Designing a nanobody against a Parvularcula marina response regulator

A binder at this site had to cover greasy and aromatic side chains interspersed with charged and polar ones, spread over helices and adjoining loops. Burying nonpolar surface is generally favorable, but a polar group stripped of water needs a new partner. The target was a response regulator from Parvularcula marina, possibly a single domain of it, and the binder was a 118-residue nanobody.

Target sequence: MMLQYSVSETGMKLSGFKILVLEDDPIIALDVEMSLQDYGADVVHCLSPEEALEAMTQHVFNCAVLDVNLGKNKTCADVAVRLKEYGIPFILHSGDLRRRGELIEEIGAPVVVKPSSDEQLVNCLVDHLTQTGHLSA

Starting nanobody: QVKLEESGGGLVQAGGSLRLSCAASGSTGSFRAMGWFRQAPGKEREFVADIIVKSGTTYYADSVKGRFTIYRDNYKNTVYLQMNSLKPEDTAVYYCNAKDLRRNKLYWGQGTQVTVSS

Backbone model:
Amino acid sequence: MMLQYSVSETGMKLSGFKILVLEDDPIIALDVEMSLQDYGADVVHCLSPEEALEAMTQHVFNCAVLDVNLGKNKTCADVAVRLKEYGIPFILHSGDLRRRGELIEEIGAPVVVKPSSDEQLVNCLVDHLTQTGHLSA
Amino acid sequence: QVKLEESGGGLVQAGGSLRLSCAASGSTGSFRAMGWFRQAPGKEREFVADIIVKSGTTYYADSVKGRFTIYRDNYKNTVYLQMNSLKPEDTAVYYCNAKDLRRNKLYWGQGTQVTVSS
């Protein structure tokens, strides 16, 4: 028996959305991408801030999921600034709130703490999109 | 329907200048950014410049920074690309582009040829 009723509630929330995922760990990036795709999204994942900035020249994104700490003193800060300039809503996906707490507060976007379930990640994003008027309730 | 129509291309000697224009018509009120890409023969289309409609903030590819200036006429829904100090490597078809976040669309013009002779 297919789980069509459960899948239909889960799989339609992000239909038609193109989402930027910035995550330097390719296994975590794939897990995030698959979670978002299960809800209908078209995902472009980037392993570095430079890739993310380039992707923003090539695509129109509806929203983004940004890892805050990208290793070797790199952060999502420049990408967050660019997303705000384009008016693209985003959430943060962080495993170390203590190391980057001041940056997280300065950015001011909602945070999902790693590790997170698919539902936790998607619900945070959907709630933010709804509150900012990018998704209908 | 959205239409983007480029003009201003042509043949110019190295070191010369050209100004490209892109007139937007149709449902343009939700554009977030307008800009320019270019494609040289045998190469992929590459980003040149963007302007954010509301703030006027501009972004440039490194290869054109300092030589090209993008600006917009708010009254005519027209974006311009002033190209100075042109080099042979600037030879390409130049495409106007608009990013419409509310419609999830990236609109393209048909292109205008720029040829820079040595």
């Amino acid at each position: 028996m297919m789980l069509q009723y459960s899948v239909s509630e889960t799989g339609m929330k992000l239909s038609g959305f193109k989402i930027l995922v910035l995550e330097d760990d390719p296994i975590i990036a794939l897990d995030v991408e698959m979670s978002l795709q299960d809800y209908g999204a078209d995902v472009v994942h980037c392993l570095s801030p430079e890739e993310a900035l380039e992707a923003m020249t090539q695509h129109v994104f509806n929203c983004a999921v940004l890892d805050v700490n990208l290793g070797k003193n790199k952060t999502c800060a420049d990408v967050a600034v660019r997303l705000k300039e384009y008016g693209i809503p985003f959430i943060l996906h962080s495993g170390d709130l203590r190391r980057r707490g001041e940056l997280i507060e300065e950015i001011g976007a909602p945070v999902v703490v790693k590790p997170s379930s698919d539902e936790q990640l998607v619900n945070c994003l959907v709630d933010h999109l709804t509150q900012t008027g990018h998704l209908s309730a | 329907q959205v239409k983007l129509e480029e003009s201003g291309g042509g043949l110019v000697q190295a070191g010369g200048s050209l100004r490209l224009s892109c007139a937007a018509s149709g449902s343009t009120g939700s554009f977030r950014a307008m800009g320019w890409f270019r494609q040289a023969p045998g190469k992929e289309r590459e980003f040149v410049a963007d302007i954010i409609v509301k703030s006027g903030t501009t972004y440039y590819a490194d290869s054109v920074k300092g030589r090209f200036t993008i600006y917009r006429d708010n009254y005519k829904n027209t974006v311009y690309l002033q190209m100075n100090s042109l080099k042979p490597e600037d030879t390409a078809v130049y495409y106007c582009n608009a990013k419409d976040l509310r419609r999830n669309k990236l609109y393209w013009g048909q292109g205008t040829q720029v040829t820079v002779s040595s």

All structures and binding effects here were computed and would need testing at the bench. Numbering runs sequentially along each chain, without an antibody scheme. Every mutation was in the binder, and each trial started from the best design so far.

Trial 1. After N104Q, the binder was predicted to hold the target more tightly than the starting design did. In CDR3, Asn104 had hydrogen bonded to target Asn62. Glutamine kept that bond and also packed against the residue, probably helped by its extra methylene. Binder framework residue Phe37 gained contact with target Thr57. The mutation was kept.

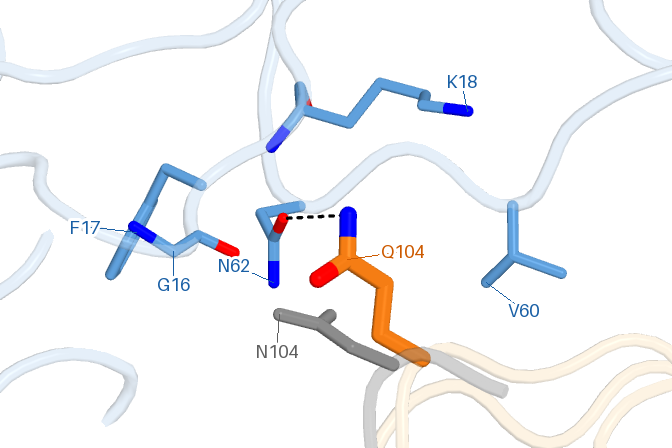
N104Q near target Lys18, Val60 and Asn62, with the old side chain gray, the new one orange and target residues blue. These views use one predicted model apiece and draw its polar contacts as dashes; the text goes by what most predictions agree on, which may be fewer bonds.

Trial 2. As for T57S/L101F, the binder ended up with better predicted binding. In CDR2, Ser57 preserved the threonine's hydrogen bond to target Glu85. In CDR3, Leu101 had rested on target Val60, whereas Phe101 covered Val60, Tyr86 and Ile88, a patch plausibly suited to a broad ring. Binder Asp50 gained a salt bridge to target Arg82, although binder Ser55 lost its bond to Glu85. Both mutations were kept, their separate contributions unresolved.

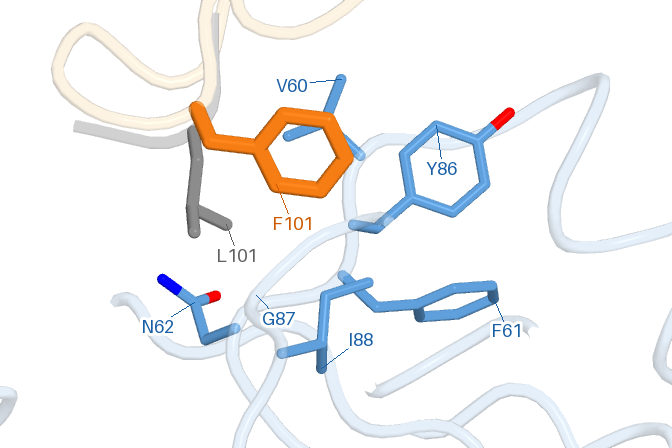
L101F beside target Val60, Tyr86 and Ile88.

Trial 3. As a result of R32N/S57Y, a great deal of predicted affinity was lost. In CDR1, Asn32 still bonded to the backbone of target Tyr86 but lacked the arginine's packing against that residue. Binder Tyr57 leaned on target Glu85 without the serine's hydrogen bond, and the salt bridge from binder Asp50 disappeared. Either the shorter side chain or the bulkier one could have been responsible. The pair was discarded.

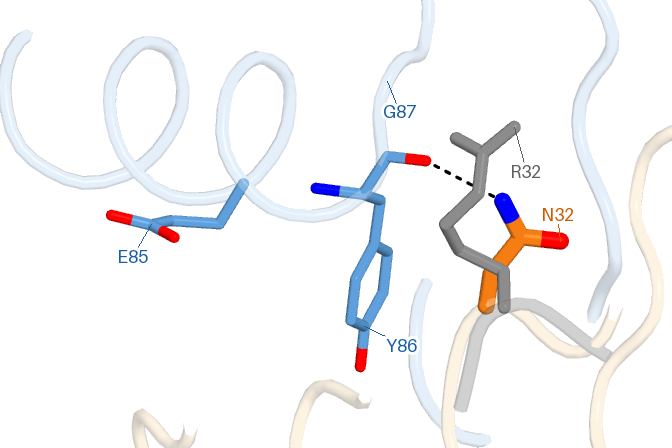
R32N next to target Glu85, Tyr86 and Gly87.

Trial 4. The mutation was A33G, and the modelled hold on the target became tighter. Ala33 in CDR1 had packed against target Tyr86, which glycine only grazed. However, binder Ile52 and Ser57 now reached target Arg82, by packing and hydrogen bonding respectively, while binder Tyr59 left it. Removing a methyl group may have let the neighboring CDR2 settle more favorably. Gly33 was carried forward.

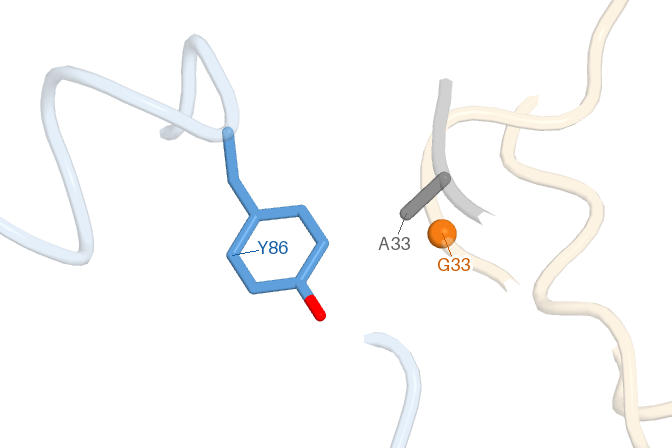
A33G beside target Tyr86.

Trial 5. After S57T, the binder was expected to grip more loosely than the best design so far. Binder Ser57 had hydrogen bonded to target Arg82 and Glu85. Threonine bonded to and packed on Glu85 but lost Arg82, as did binder Asp50 and Ile52. Its added methyl probably disturbed this polar cluster, so serine stayed.

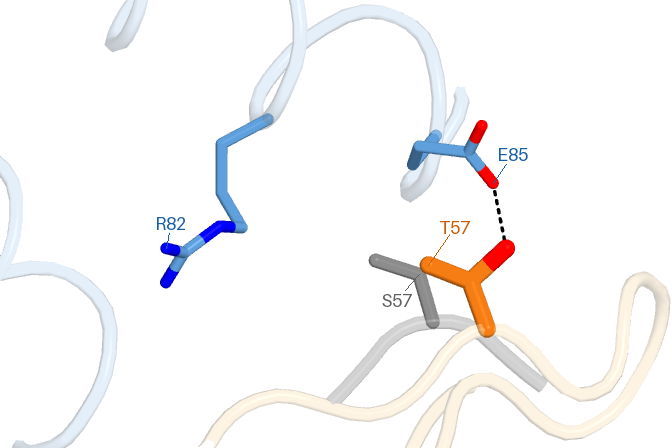
S57T with target Arg82 and Glu85.

Trial 6. As for F31I/V53L, computed binding improved. Neither binder position, 31 in CDR1 or 53 in CDR2, touched the target consistently before or after, so the contacts did not explain the gain. An effect on loop shape was possible. Both mutations were carried forward.

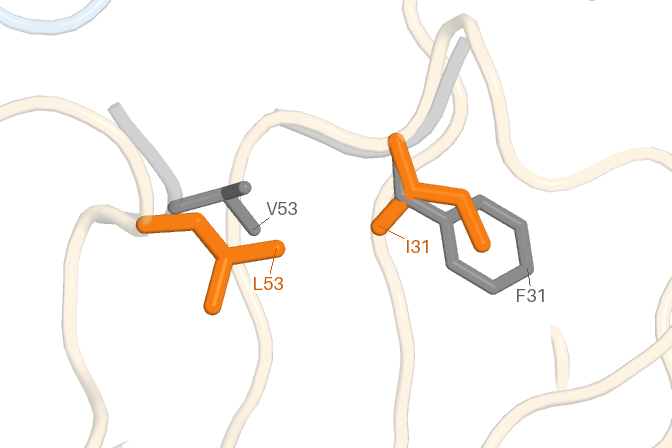
F31I/V53L, with no target residue close enough to be drawn.

Trial 7. As a result of K105E, predicted affinity neither rose nor fell appreciably. Lysine and glutamate at this CDR3 position each only brushed target Val60. Tolerance of a charge reversal suggested that the side chain lay mostly in solvent. Lys105 was retained.

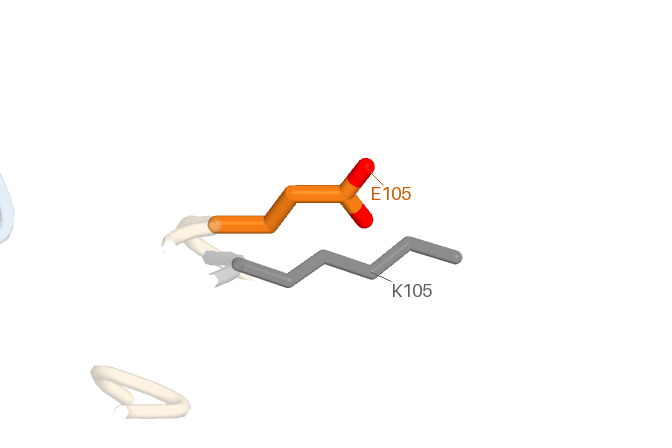
K105E, with no target residue near enough to be shown.

Trial 8. The mutation was S55T, and the modelled hold was about the same. Ser55 in CDR2 had scarcely touched target Glu85, whereas threonine packed against it. A little extra contact with a charged side chain apparently offered little, and the mutation was not adopted.

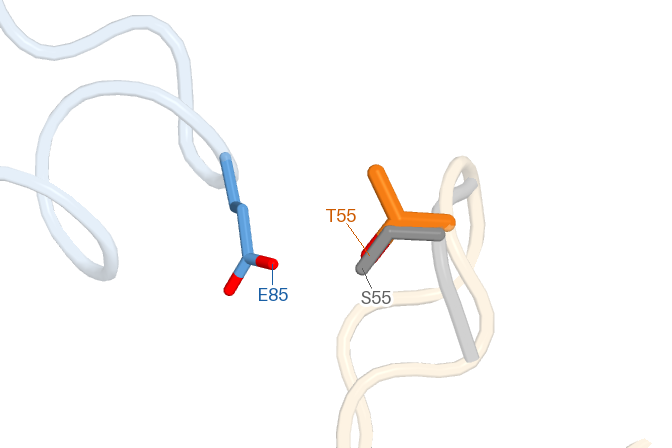
S55T beside target Glu85.

Trial 9. After K99R, the binder was predicted to hold on about as tightly as the best design so far. Lys99 in CDR3 had bonded to the backbone of target Thr57 and packed on Thr57 and Val60. Arginine kept these contacts and added hydrogen bonds to target Tyr86 and the Met56 backbone. The new bonds may only have repaid the cost of taking the guanidinium group out of water. Lysine stayed.

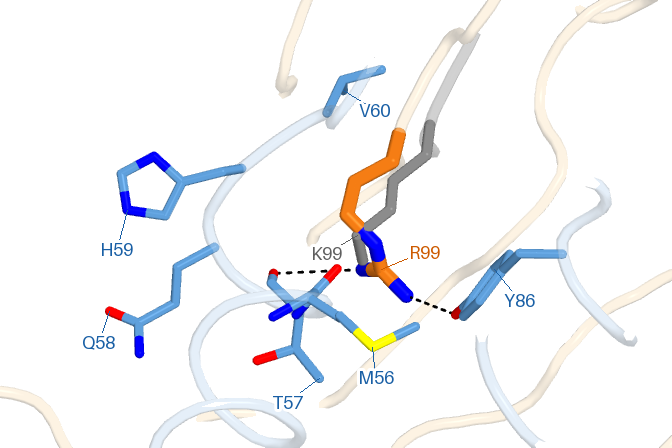
K99R among target Met56, Thr57, Val60 and Tyr86.

Trial 10. As for I52L/Q104K, predicted binding ended up far worse. In CDR2, Leu52 packed on target Arg82, Glu85 and Tyr86, as isoleucine had. Binder Lys104 touched target Asn62 but lost the glutamine's hydrogen bond, and binder Arg32 stopped packing on Tyr86. Replacing an amide with a charge was a plausible cause, but so was the altered branching at position 52. Neither mutation was kept.

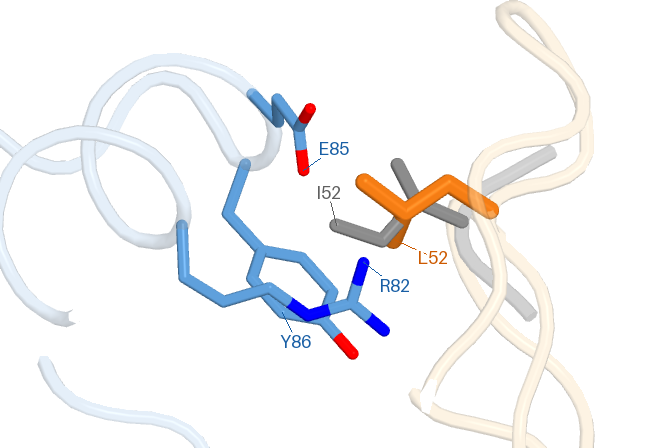
I52L against target Arg82, Glu85 and Tyr86.

Trial 11. As a result of S55T/K99R, computed affinity was essentially unchanged. Binder Thr55 made no lasting contact this time. Binder Arg99 again bonded to target Tyr86 and the Met56 backbone, but no longer to the Thr57 backbone. Mutations that were neutral separately remained so together, and the pair was set aside.

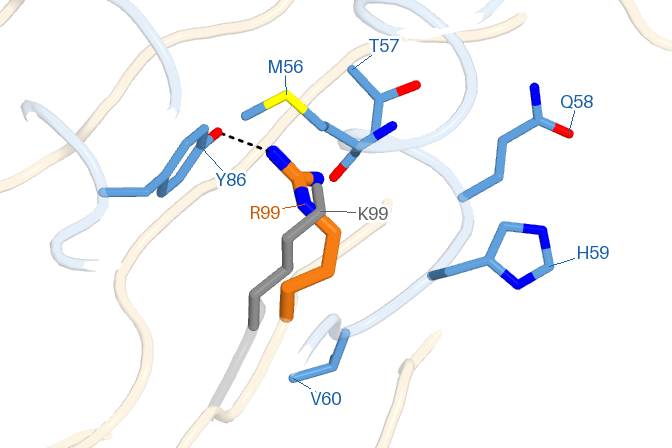
K99R in the double mutant, near target Met56, Thr57, Val60 and Tyr86.

Trial 12. The mutation was F101N, and the modelled hold became much looser. Binder Asn101 still touched target Val60 and Ile88 but lost the phenylalanine's contact with Tyr86. Binder Arg32 also lost its bond to the Tyr86 backbone. A small polar amide was probably a poor cover for this hydrophobic patch, and Phe101 stayed.

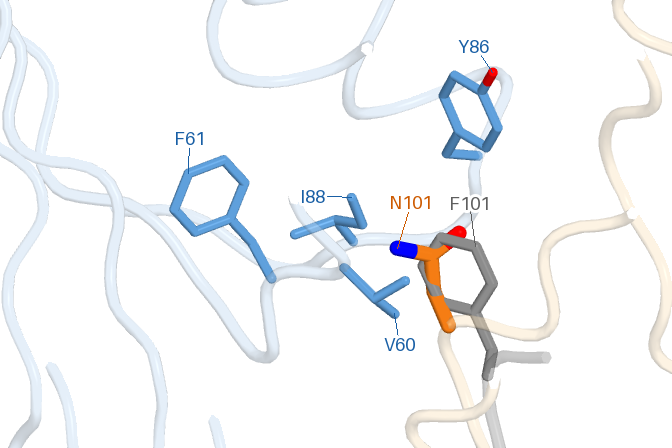
F101N facing target Val60, Phe61, Tyr86 and Ile88.

Trial 13. After D50G/S55E, the binder was predicted to hold far more weakly, and no reliable bound arrangement emerged. In CDR2, glycine removed the carboxylate that had paired with target Arg82, while Glu55 put a negative charge where serine had skirted target Glu85. A lost attraction and a new repulsion were both plausible, but neither could be confirmed. The pair was rejected.

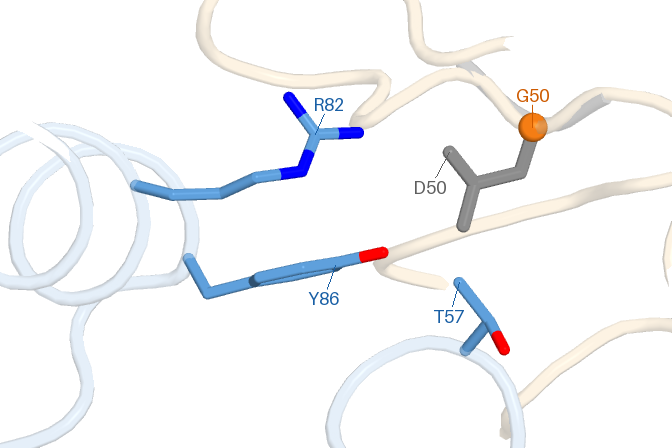
D50G laid onto the earlier design's pose, with target Thr57, Arg82 and Tyr86.

Trial 14. As for G33H, the binder ended up with much poorer predicted binding, and its placement on the target was uncertain. Binder Gly33 had sat just at the edge of target Tyr86. Since even alanine had fared worse than glycine, an imidazole ring probably had no room there. Glycine was retained.

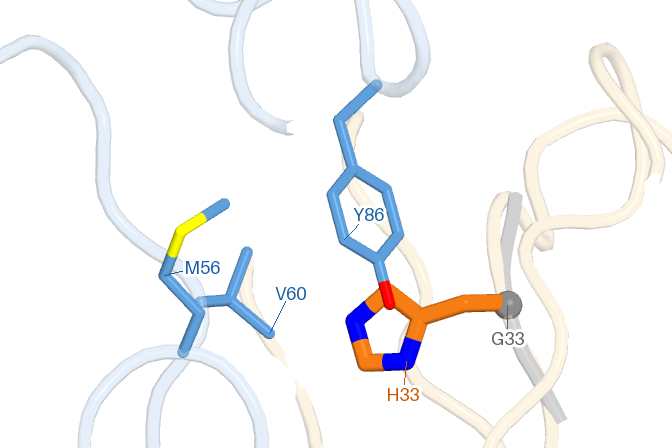
G33H laid onto the earlier design's pose, near target Met56, Val60 and Tyr86.

Trial 15. As a result of S57T/F101M, predicted affinity fell sharply. Binder Thr57 again bonded to target Glu85 but not Arg82. Binder Met101 touched target Val60, Tyr86 and Ile88, just as phenylalanine had. The loss exceeded that from S57T alone, suggesting that a flexible chain substituted poorly for a flat ring, although F101M was never tried by itself. The pair was discarded.

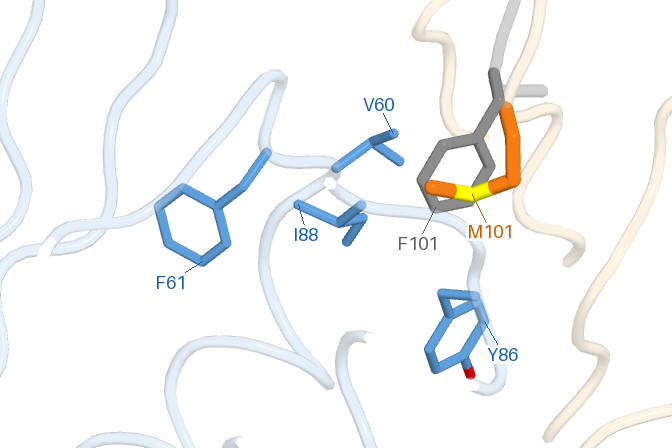
F101M beside target Val60, Phe61, Tyr86 and Ile88.

The best design overall came from trial 6 and carried F31I/A33G/V53L/T57S/L101F/N104Q. It was predicted to bind far better than the starting nanobody, with a confidently modelled interface.

Final sequence: QVKLEESGGGLVQAGGSLRLSCAASGSTGSIRGMGWFRQAPGKEREFVADIILKSGSTYYADSVKGRFTIYRDNYKNTVYLQMNSLKPEDTAVYYCNAKDFRRQKLYWGQGTQVTVSS

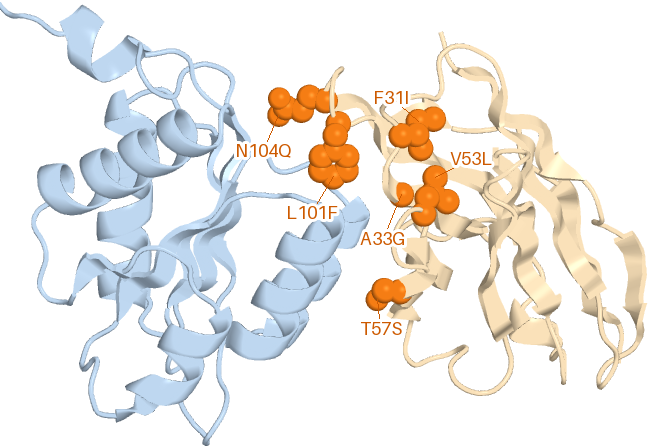
The final complex, with the target pale blue, the binder pale orange and side chains that differ from the start as orange spheres.

The predictions favored an aromatic ring at binder position 101 over target Val60, Tyr86 and Ile88, and a glutamine at 104 bonding to target Asn62. Around target Arg82 and Glu85, they favored a small hydroxyl at binder position 57, alongside the Asp50 salt bridge and Ile52 packing. Target Tyr86 was best accommodated with glycine at binder position 33, while Arg32 packed on it and bonded to its backbone. Either lysine or arginine served at binder position 99, against target Thr57 and Val60.

The predictions argued against bulk at binder position 33, branching at 57 and a small polar residue at 101. Designs that replaced binder Arg32, Asp50, Ile52 or Gln104 also fared badly, though always with a second mutation present. Extra contacts from Thr55 or Arg99 brought no predicted gain.